# A nanobody against thiazole synthase

The target, a bacterial thiazole synthase, offers a site of mixed chemistry. Leucines and prolines lie among polar loops and charged side chains, so a binder must cover nonpolar surface while finding partners for the polar groups beside it. All structures and binding effects described here are computed, not measured, and may be mistaken.

Target sequence: MPWQLGPLEFSNRLILGTGKYPSFDIMQACHQAAAVEMVTLAVRRFDLSAEGEANILHWILPHLRILPNTAGCYTADDAVRVARLAREALQTDWIKLEVIGDPHSLYPDNEATLAAARELVKDKFIVLPYVNADPILAKKLADVGCAAVMPLGSAIGSGQGVQNPSTLQLISETLKPYKIPMIVDAGVGTASDACIAMELGADGVLMNTAVAEARNPVVMAEAMRAAVQAGRLAFEAGRMPHRSTAQASSPLQGIIASTTQHDGAPK

Starting nanobody: QVQLVESGGGLVQAGGSLRLSCAASGFTYRIGWMAWYRQAPGKEREWVAAIFVSLGIKKYADSVKGRFTISRDNAKNTVYLQMNSLKPEDTAVYYCYVRSLYHYWGQGTQVTVSA

In silico complex, binder last:
Amino acid sequence: MPWQLGPLEFSNRLILGTGKYPSFDIMQACHQAAAVEMVTLAVRRFDLSAEGEANILHWILPHLRILPNTAGCYTADDAVRVARLAREALQTDWIKLEVIGDPHSLYPDNEATLAAARELVKDKFIVLPYVNADPILAKKLADVGCAAVMPLGSAIGSGQGVQNPSTLQLISETLKPYKIPMIVDAGVGTASDACIAMELGADGVLMNTAVAEARNPVVMAEAMRAAVQAGRLAFEAGRMPHRSTAQASSPLQGIIASTTQHDGAPK
Amino acid sequence: QVQLVESGGGLVQAGGSLRLSCAASGFTYRIGWMAWYRQAPGKEREWVAAIFVSLGIKKYADSVKGRFTISRDNAKNTVYLQMNSLKPEDTAVYYCYVRSLYHYWGQGTQVTVSA
């Protein structure tokens, strides 16, 4: 089922990165196996002036949309500067906005991210901010005109999965009136993590390390494609209610009425 | 309004050459890739050659390396595909592709290479 992200409609809810692959040809194979429509690119990590096969752009299929990111930025001003450089180098208005608050944990600085997002939206970027899972911040990012909100599931590269499920559900509900997607980013380690994120109401999932560092990256890319599809279908189908006790398929009233217990139990 | 106008297709004998051109006009958004794809009967559309406009990065499918050259006229947003040493296997409809905010495809131009 298609979904909206900024001015565009996408059919694939999985977004993959470009980092940490054993080789660029394996990266390309993963992008094809997952049938992604958008990939992230850390502009400062790659030499975009390199010749031929040394240039990562040689390996990104031309129909894929590139989502540059401001990886390695620790202040709003630096992130805005990097975003403007990325726009000119890659000729796209899309930006994954990252402003890191702590170099050890790599958690985002929510205040700086909001400040940078406001400036970049004014400058006509299609802004996808990477943030902590916070429904109030999500509302503020929607109010300033971001195209999506990208709450983390857990720490970047940790593989610890979704650690804040009720908060992600609340963010999903908070964003509904704004009609912008929630894209769960970071912490996915395996297919079940991606599936859970989708079941919680994510419109998309973004990952890099889980595929790139898998023992077989191409098979993991296929698995992630299937998990995102399955999780989205399960979300749309609606989960059965949680129940604290078993529910028998047949009443037991006739059986209980034939026995008497020590205190004259009701019938 | 966005337009892609392809030209230069036709019939040619094996070993011959053709030059395709695609004039792109009417774009209000930045252009990233300009490319040529092709589709032979009964096959899926495949990329042939691409150029990333701002950086001049060129790439080619393995089947055409050394025989085909992509180039562009920066002033007119026109991309060319010089096709040399043509083989019957190169017979296909060739499509101009531009990636801007949206995906844009030309209507295609037929290239037929006779034995």

Numbering runs sequentially along each chain and follows no antibody scheme. In the starting model, the binder's CDR1 loop reaches the target's Arg87 to Asp93 region, CDR2 lies against its Leu57, Pro62 and Leu90, and CDR3 meets its His63, Arg65, Pro7 and Leu8. Each trial alters the current lead, initially the starting nanobody, and is compared with it.

## Polar contacts of CDR2 and CDR3

The first trial changes serine 54 to valine. This CDR2 serine hydrogen-bonds to the backbone of target Ala89 and rests against target Gln91. The valine form is predicted to grip far less tightly and is dropped. It yields no reliable bound model, but valine has no hydroxyl and is branched, so a lost hydrogen bond or crowding is a plausible cause.

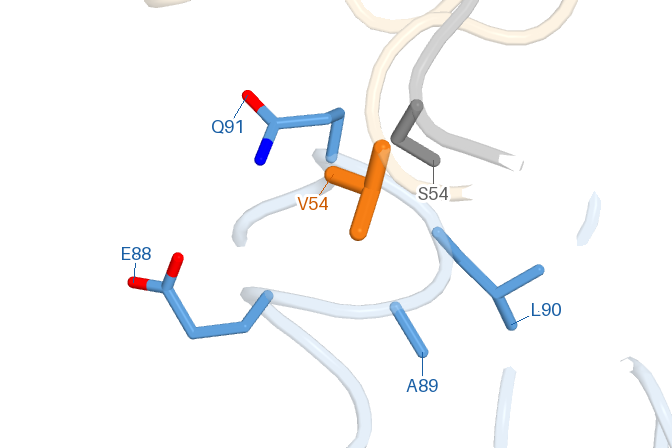
Serine 54 to valine beside target Glu88 to Gln91, with the old side chain gray, the new one orange and target residues blue. Here and below, any dashes link polar atoms that lie close in one sampled model; the discussion ignores those that don't recur across predictions.

Trial 2 changes serine 100 to threonine in CDR3, where the serine's backbone hydrogen-bonds to target Arg65. The predicted effect is a large reduction in binding, and serine stays. The variant cannot be placed with confidence. Threonine keeps both backbone and hydroxyl, so the contact does not explain the loss, though branching might disturb the loop's shape.

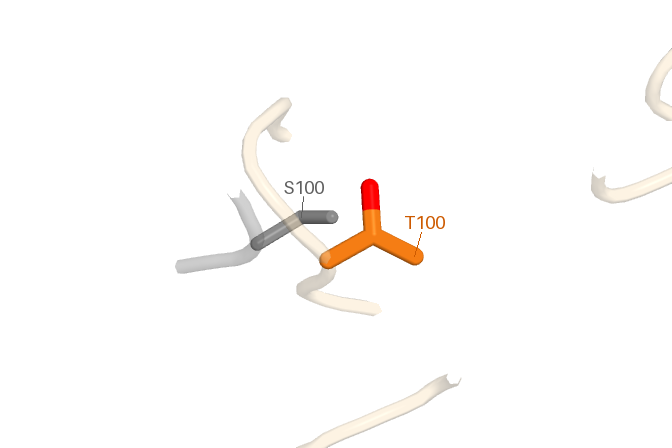
Serine 100 to threonine, with no target residue near enough to draw.

Trial 3 combines lysine 58 to valine with histidine 103 to asparagine. The CDR2 lysine only grazes target His58, while the CDR3 histidine lies against target His63 and hydrogen-bonds to target Arg65. Together the substitutions favor predicted binding, and the variant becomes the current lead.

Binder Val58 remains marginal, and Asn103 only brushes target Arg65. Binder Arg99 gains a hydrogen bond to the backbone of target His63, while binder Lys65 loses its salt bridge to target Glu53. CDR3 may be settling differently, but neither substitution can be credited alone.

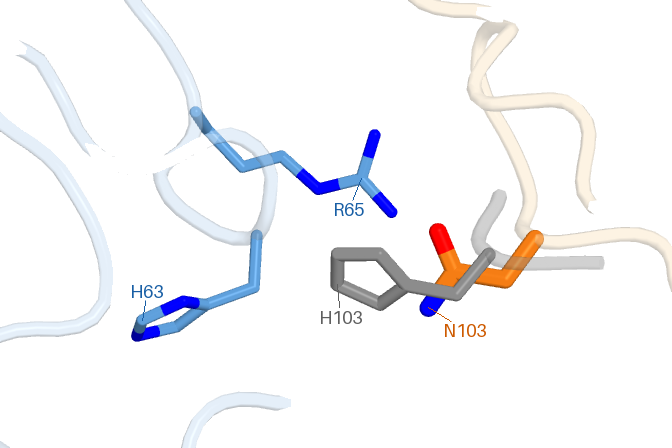
Histidine 103 to asparagine beside target His63 and Arg65.

## CDR1 and the margins of the interface

Trial 4 changes isoleucine 31 to threonine and glycine 32 to arginine, both CDR1 residues in slight contact with target Gln91. Here the pair sharply lowers predicted binding and is set aside. No dependable complex emerges. Threonine makes a nonpolar position polar, and arginine adds bulk and charge where there was no side chain, so either could be responsible.

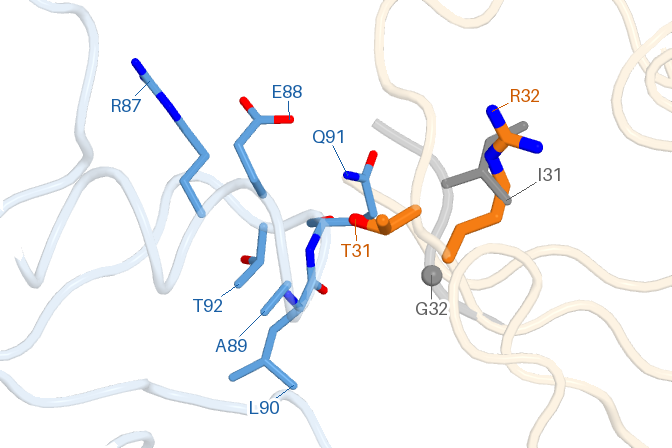
Isoleucine 31 to threonine and glycine 32 to arginine, laid onto the earlier pose near target Arg87 to Thr92.

Trial 5 changes tyrosine 29 to arginine, replacing a CDR1 ring that just reaches target Asp93. The arginine form is expected to grip about as tightly, and the current lead stands.

Arginine forms a salt bridge with target Asp93 and a hydrogen bond to the backbone of target Lys124. Among other shifts, binder Trp33 loses contact with target Pro62, and the backbone of binder Leu101 loses its hydrogen bond to target Arg65. Such losses may cancel the benefit of the new charge pair.

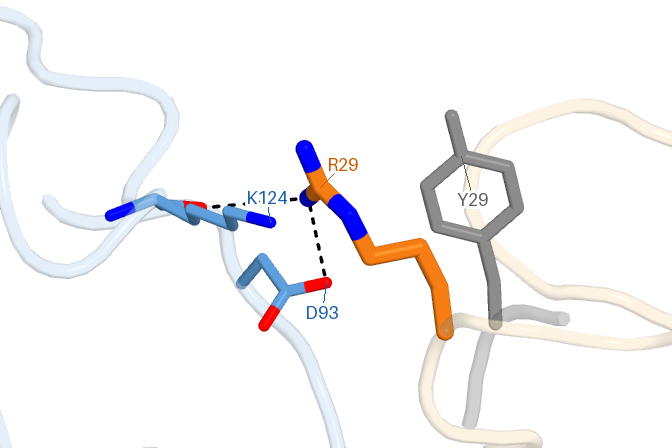
Tyrosine 29 to arginine with target Asp93 and Lys124.

Trial 6 pairs leucine 55 to isoleucine with tyrosine 102 to histidine. The CDR2 leucine skims target Leu48, Leu57 and Ala89, and the CDR3 tyrosine leans on target Leu8. The variant is computed to reduce binding greatly and is discarded. Its position on the target is uncertain. A smaller, more polar ring may cover the target's Leu8 poorly, although the shifted branch at position 55 could also matter.

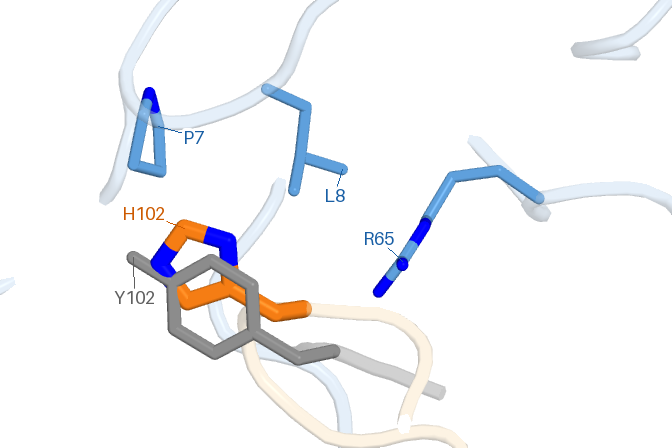
Tyrosine 102 to histidine near target Pro7, Leu8 and Arg65.

Trial 7 combines isoleucine 31 to threonine with serine 54 to tyrosine. Both original residues meet target Gln91, the isoleucine only lightly, and the serine also bonds to the backbone of target Ala89. The combination strongly disfavors predicted binding and is not kept. Again there is no trustworthy model. Tyrosine's hydroxyl may sit too far out to replace serine's, but the threonine clouds that reading.

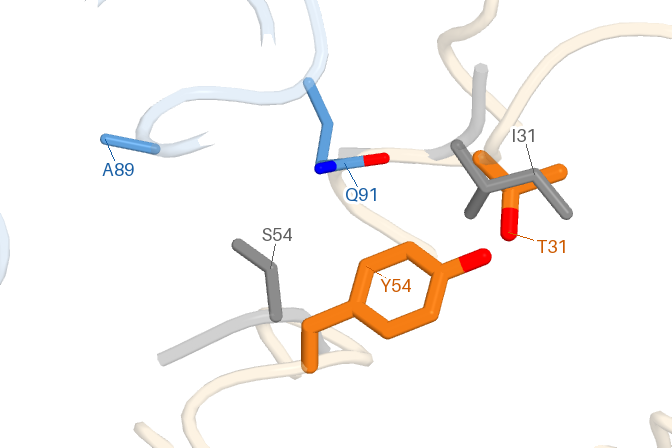
Serine 54 to tyrosine and isoleucine 31 to threonine, with target Ala89 and Gln91.

Trial 8 changes isoleucine 31 to threonine alone, at the same glancing contact with target Gln91. This steeply lowers predicted binding, leaving no credible complex, and isoleucine is retained. So slight a contact hardly explains the loss; a nonpolar side chain here may instead support the shape of CDR1. Because threonine suffices for a large loss, trials 4 and 7 say little about their other substitutions.

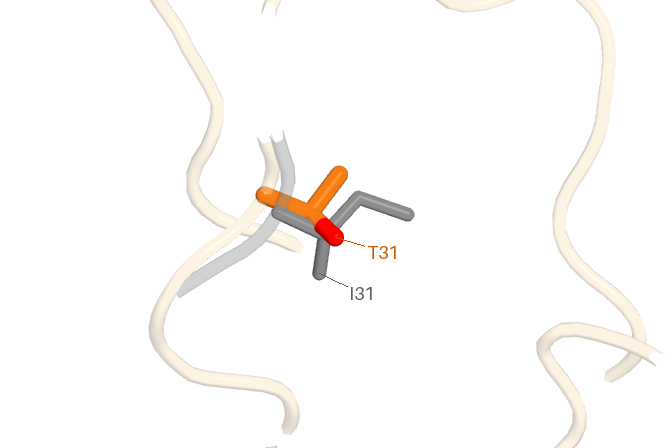
Isoleucine 31 to threonine, with no target residue within drawing range.

Trial 9 changes valine 58 to tyrosine, at a position that scarcely meets target His58. The tyrosine form is predicted to hold the target far more weakly, so valine remains. No convincing bound arrangement is found, and the contacts offer no explanation. A broad ring may fit poorly where lysine and valine are both accommodated.

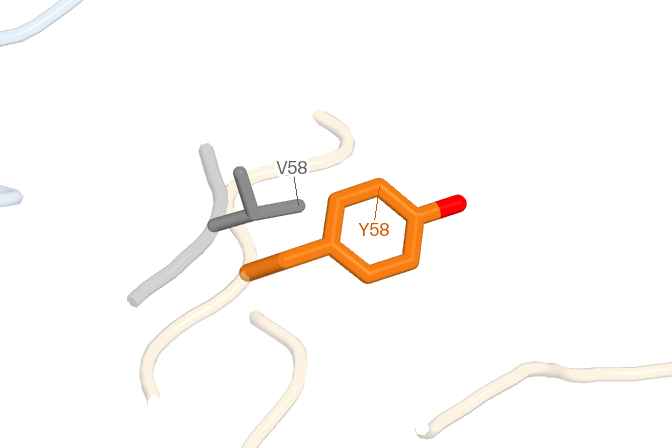
Valine 58 to tyrosine, with no target residue close enough to show.

## Around the target's Leu57 to Arg65 segment

Trial 10 changes arginine 99 to asparagine. In the current lead, this CDR3 arginine hydrogen-bonds to the backbone of target His63 and Leu64 and lies against target His63 and Arg65, bringing like charges together. The predicted effect is a large improvement in binding, and the variant becomes the current lead.

Asparagine makes only faint contact with target Arg65. Binder Tyr37 and Tyr97 now engage target His63, and binder Lys59 bonds to the backbone of target Leu57, though binder Ser54 and Leu101 lose hydrogen bonds and Ile57 leaves target Asn55. Relief of repulsion between the arginines probably outweighs the contacts given up.

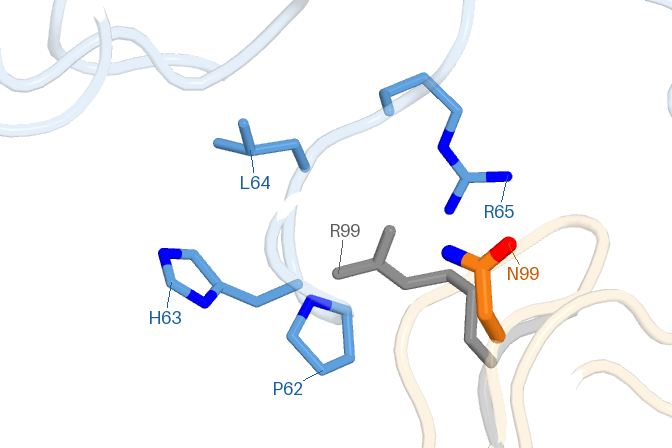
Arginine 99 to asparagine beside target Pro62, His63, Leu64 and Arg65.

Trial 11 joins lysine 59 to tryptophan with asparagine 103 to glutamine. The CDR2 lysine bonds to the backbone of target Leu57 and Ile60 and contacts target His58 and Pro62. The asparagine, in this lead, hydrogen-bonds to target Arg65. The pair heavily disfavors modelled binding and is not carried forward.

Tryptophan keeps only the contact with target His58. Glutamine rests on target Arg65 and bonds to the backbone of target His63, while binder Tyr37 loses its bond to that histidine. Several hydrogen bonds appear elsewhere without compensating. Losing lysine's amine, well suited to backbone carbonyls, is a likely cause, though not an isolated one.

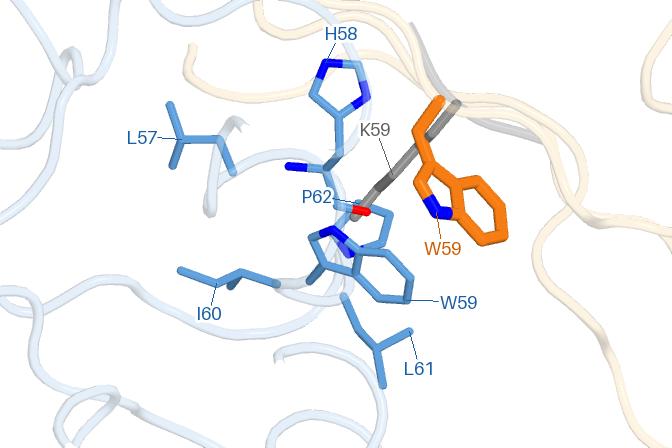
Lysine 59 to tryptophan along target Leu57 to Pro62.

Trial 12 changes isoleucine 31 to valine and alanine 35 to leucine. The old residues lightly touch target Gln91 and Pro62, respectively. Here the pair keeps predicted binding roughly steady and is not adopted.

Valine stays marginal, while leucine fills in against target Pro62 and His63. However, binder Trp33 loses contact with target Leu57, Ser54 with target Gln91, and Tyr37 its bond to target His63, so the added bulk may merely trade contacts. Tolerance of valine, which is shaped like threonine, suggests that polarity is the difficulty at position 31.

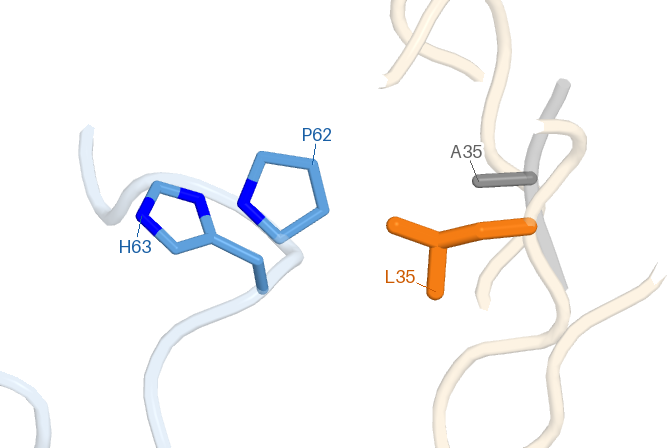
Alanine 35 to leucine with target Pro62 and His63.

Trial 13 combines isoleucine 31 to leucine with asparagine 99 to glutamine. The old residues sit at the fringes of target Gln91 and Arg65, respectively. This form is predicted to grip more tightly and becomes the current lead.

Leucine remains peripheral, but glutamine hydrogen-bonds to the backbone of target Leu64 and lies along target Arg65. Binder Arg30 bonds to target Gln91, and binder Ser54 regains the backbone of target Ala89. Glutamine may restore some of arginine's reach without its charge, although this trial cannot separate the substitutions.

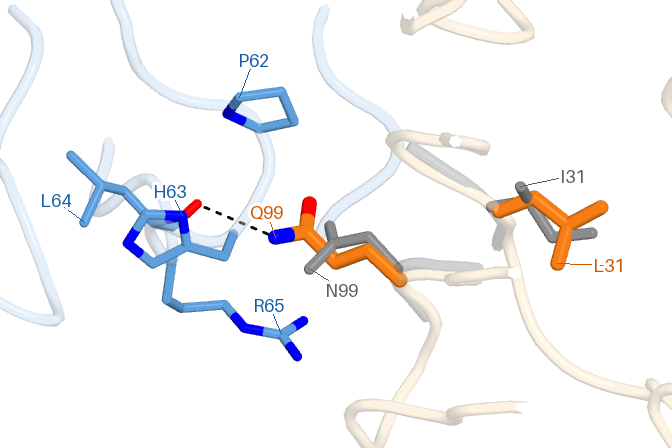
Asparagine 99 to glutamine and isoleucine 31 to leucine, with target Pro62 to Arg65.

Trial 14 changes isoleucine 57 to glutamine. This CDR2 isoleucine now sits against the target's own Leu57. The computed result is a large reduction in binding, and isoleucine stays. The variant has no well-defined placement, but a polar amide is probably a poor partner for a leucine.

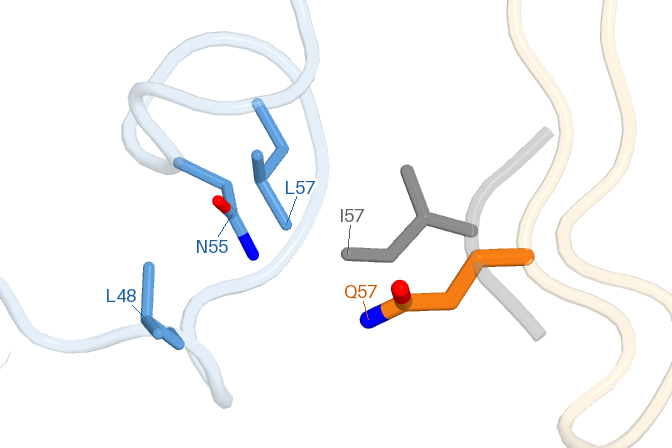
Isoleucine 57 to glutamine, laid onto the earlier pose near target Leu48, Asn55 and Leu57.

Trial 15 changes glutamine 99 to asparagine, replacing the side chain that bonds to the backbone of target Leu64 and contacts target Arg65. The substitution disfavors predicted binding, and glutamine is kept. Asparagine, shorter by a methylene, loses the bond and only skirts the arginine. Since binder Leu31 is unchanged, this comparison isolates the advantage of glutamine, most likely its reach.

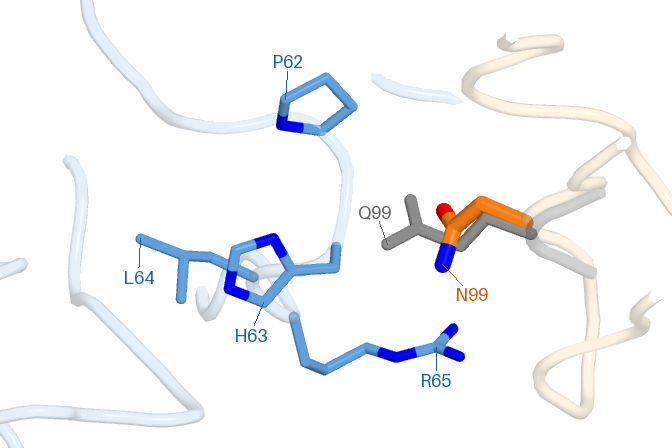
Glutamine 99 to asparagine beside target Pro62 to Arg65.

## The interface as a whole

The best design comes from trial 13 and carries Leu31, Val58, Gln99 and Asn103. It is predicted to bind far better than the starting nanobody, with a confidently modelled interface.

Final nanobody: QVQLVESGGGLVQAGGSLRLSCAASGFTYRLGWMAWYRQAPGKEREWVAAIFVSLGIVKYADSVKGRFTISRDNAKNTVYLQMNSLKPEDTAVYYCYVQSLYNYWGQGTQVTVSA

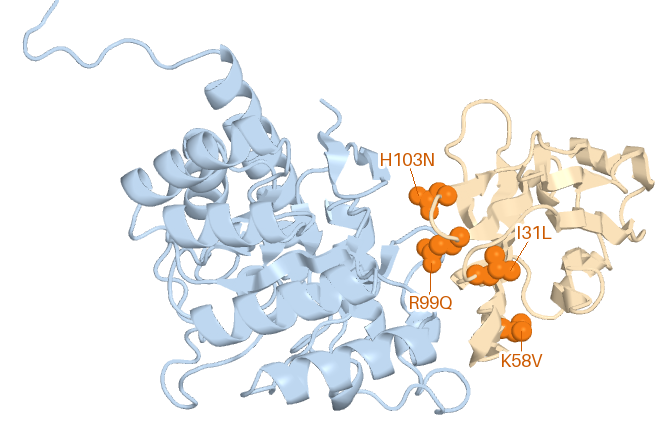
The final complex, with the target pale blue, the binder pale orange and side chains that differ from the start as orange spheres.

The predictions favor a neutral, polar side chain at binder position 99, long enough to reach the backbone of target Leu64 without setting a positive charge beside target Arg65. Around it, binder Ser100 and Asn103 bond to that arginine, Tyr37 and Tyr97 engage target His63, and Leu101 and Tyr102 cover the target's Pro7 and Leu8 patch.

The modelled nonpolar center places binder Trp33, Trp47, Ala50, Phe52 and Ile57 over target Leu57, Pro62 and Leu90. Beside it, the predictions favor keeping the small hydroxyl side chain of Ser54 and the amine of Lys59, both bonded to target backbone. Binder Arg30, never varied, forms salt bridges with target Glu88 and Asp93.

The predictions favor an aliphatic residue at binder position 31, and they argue against threonine at 31 or 100, valine at 54, glutamine at 57 and tyrosine at 58. Even positions that hardly touch this target can be sensitive, and added contacts may bring no gain when they displace existing ones.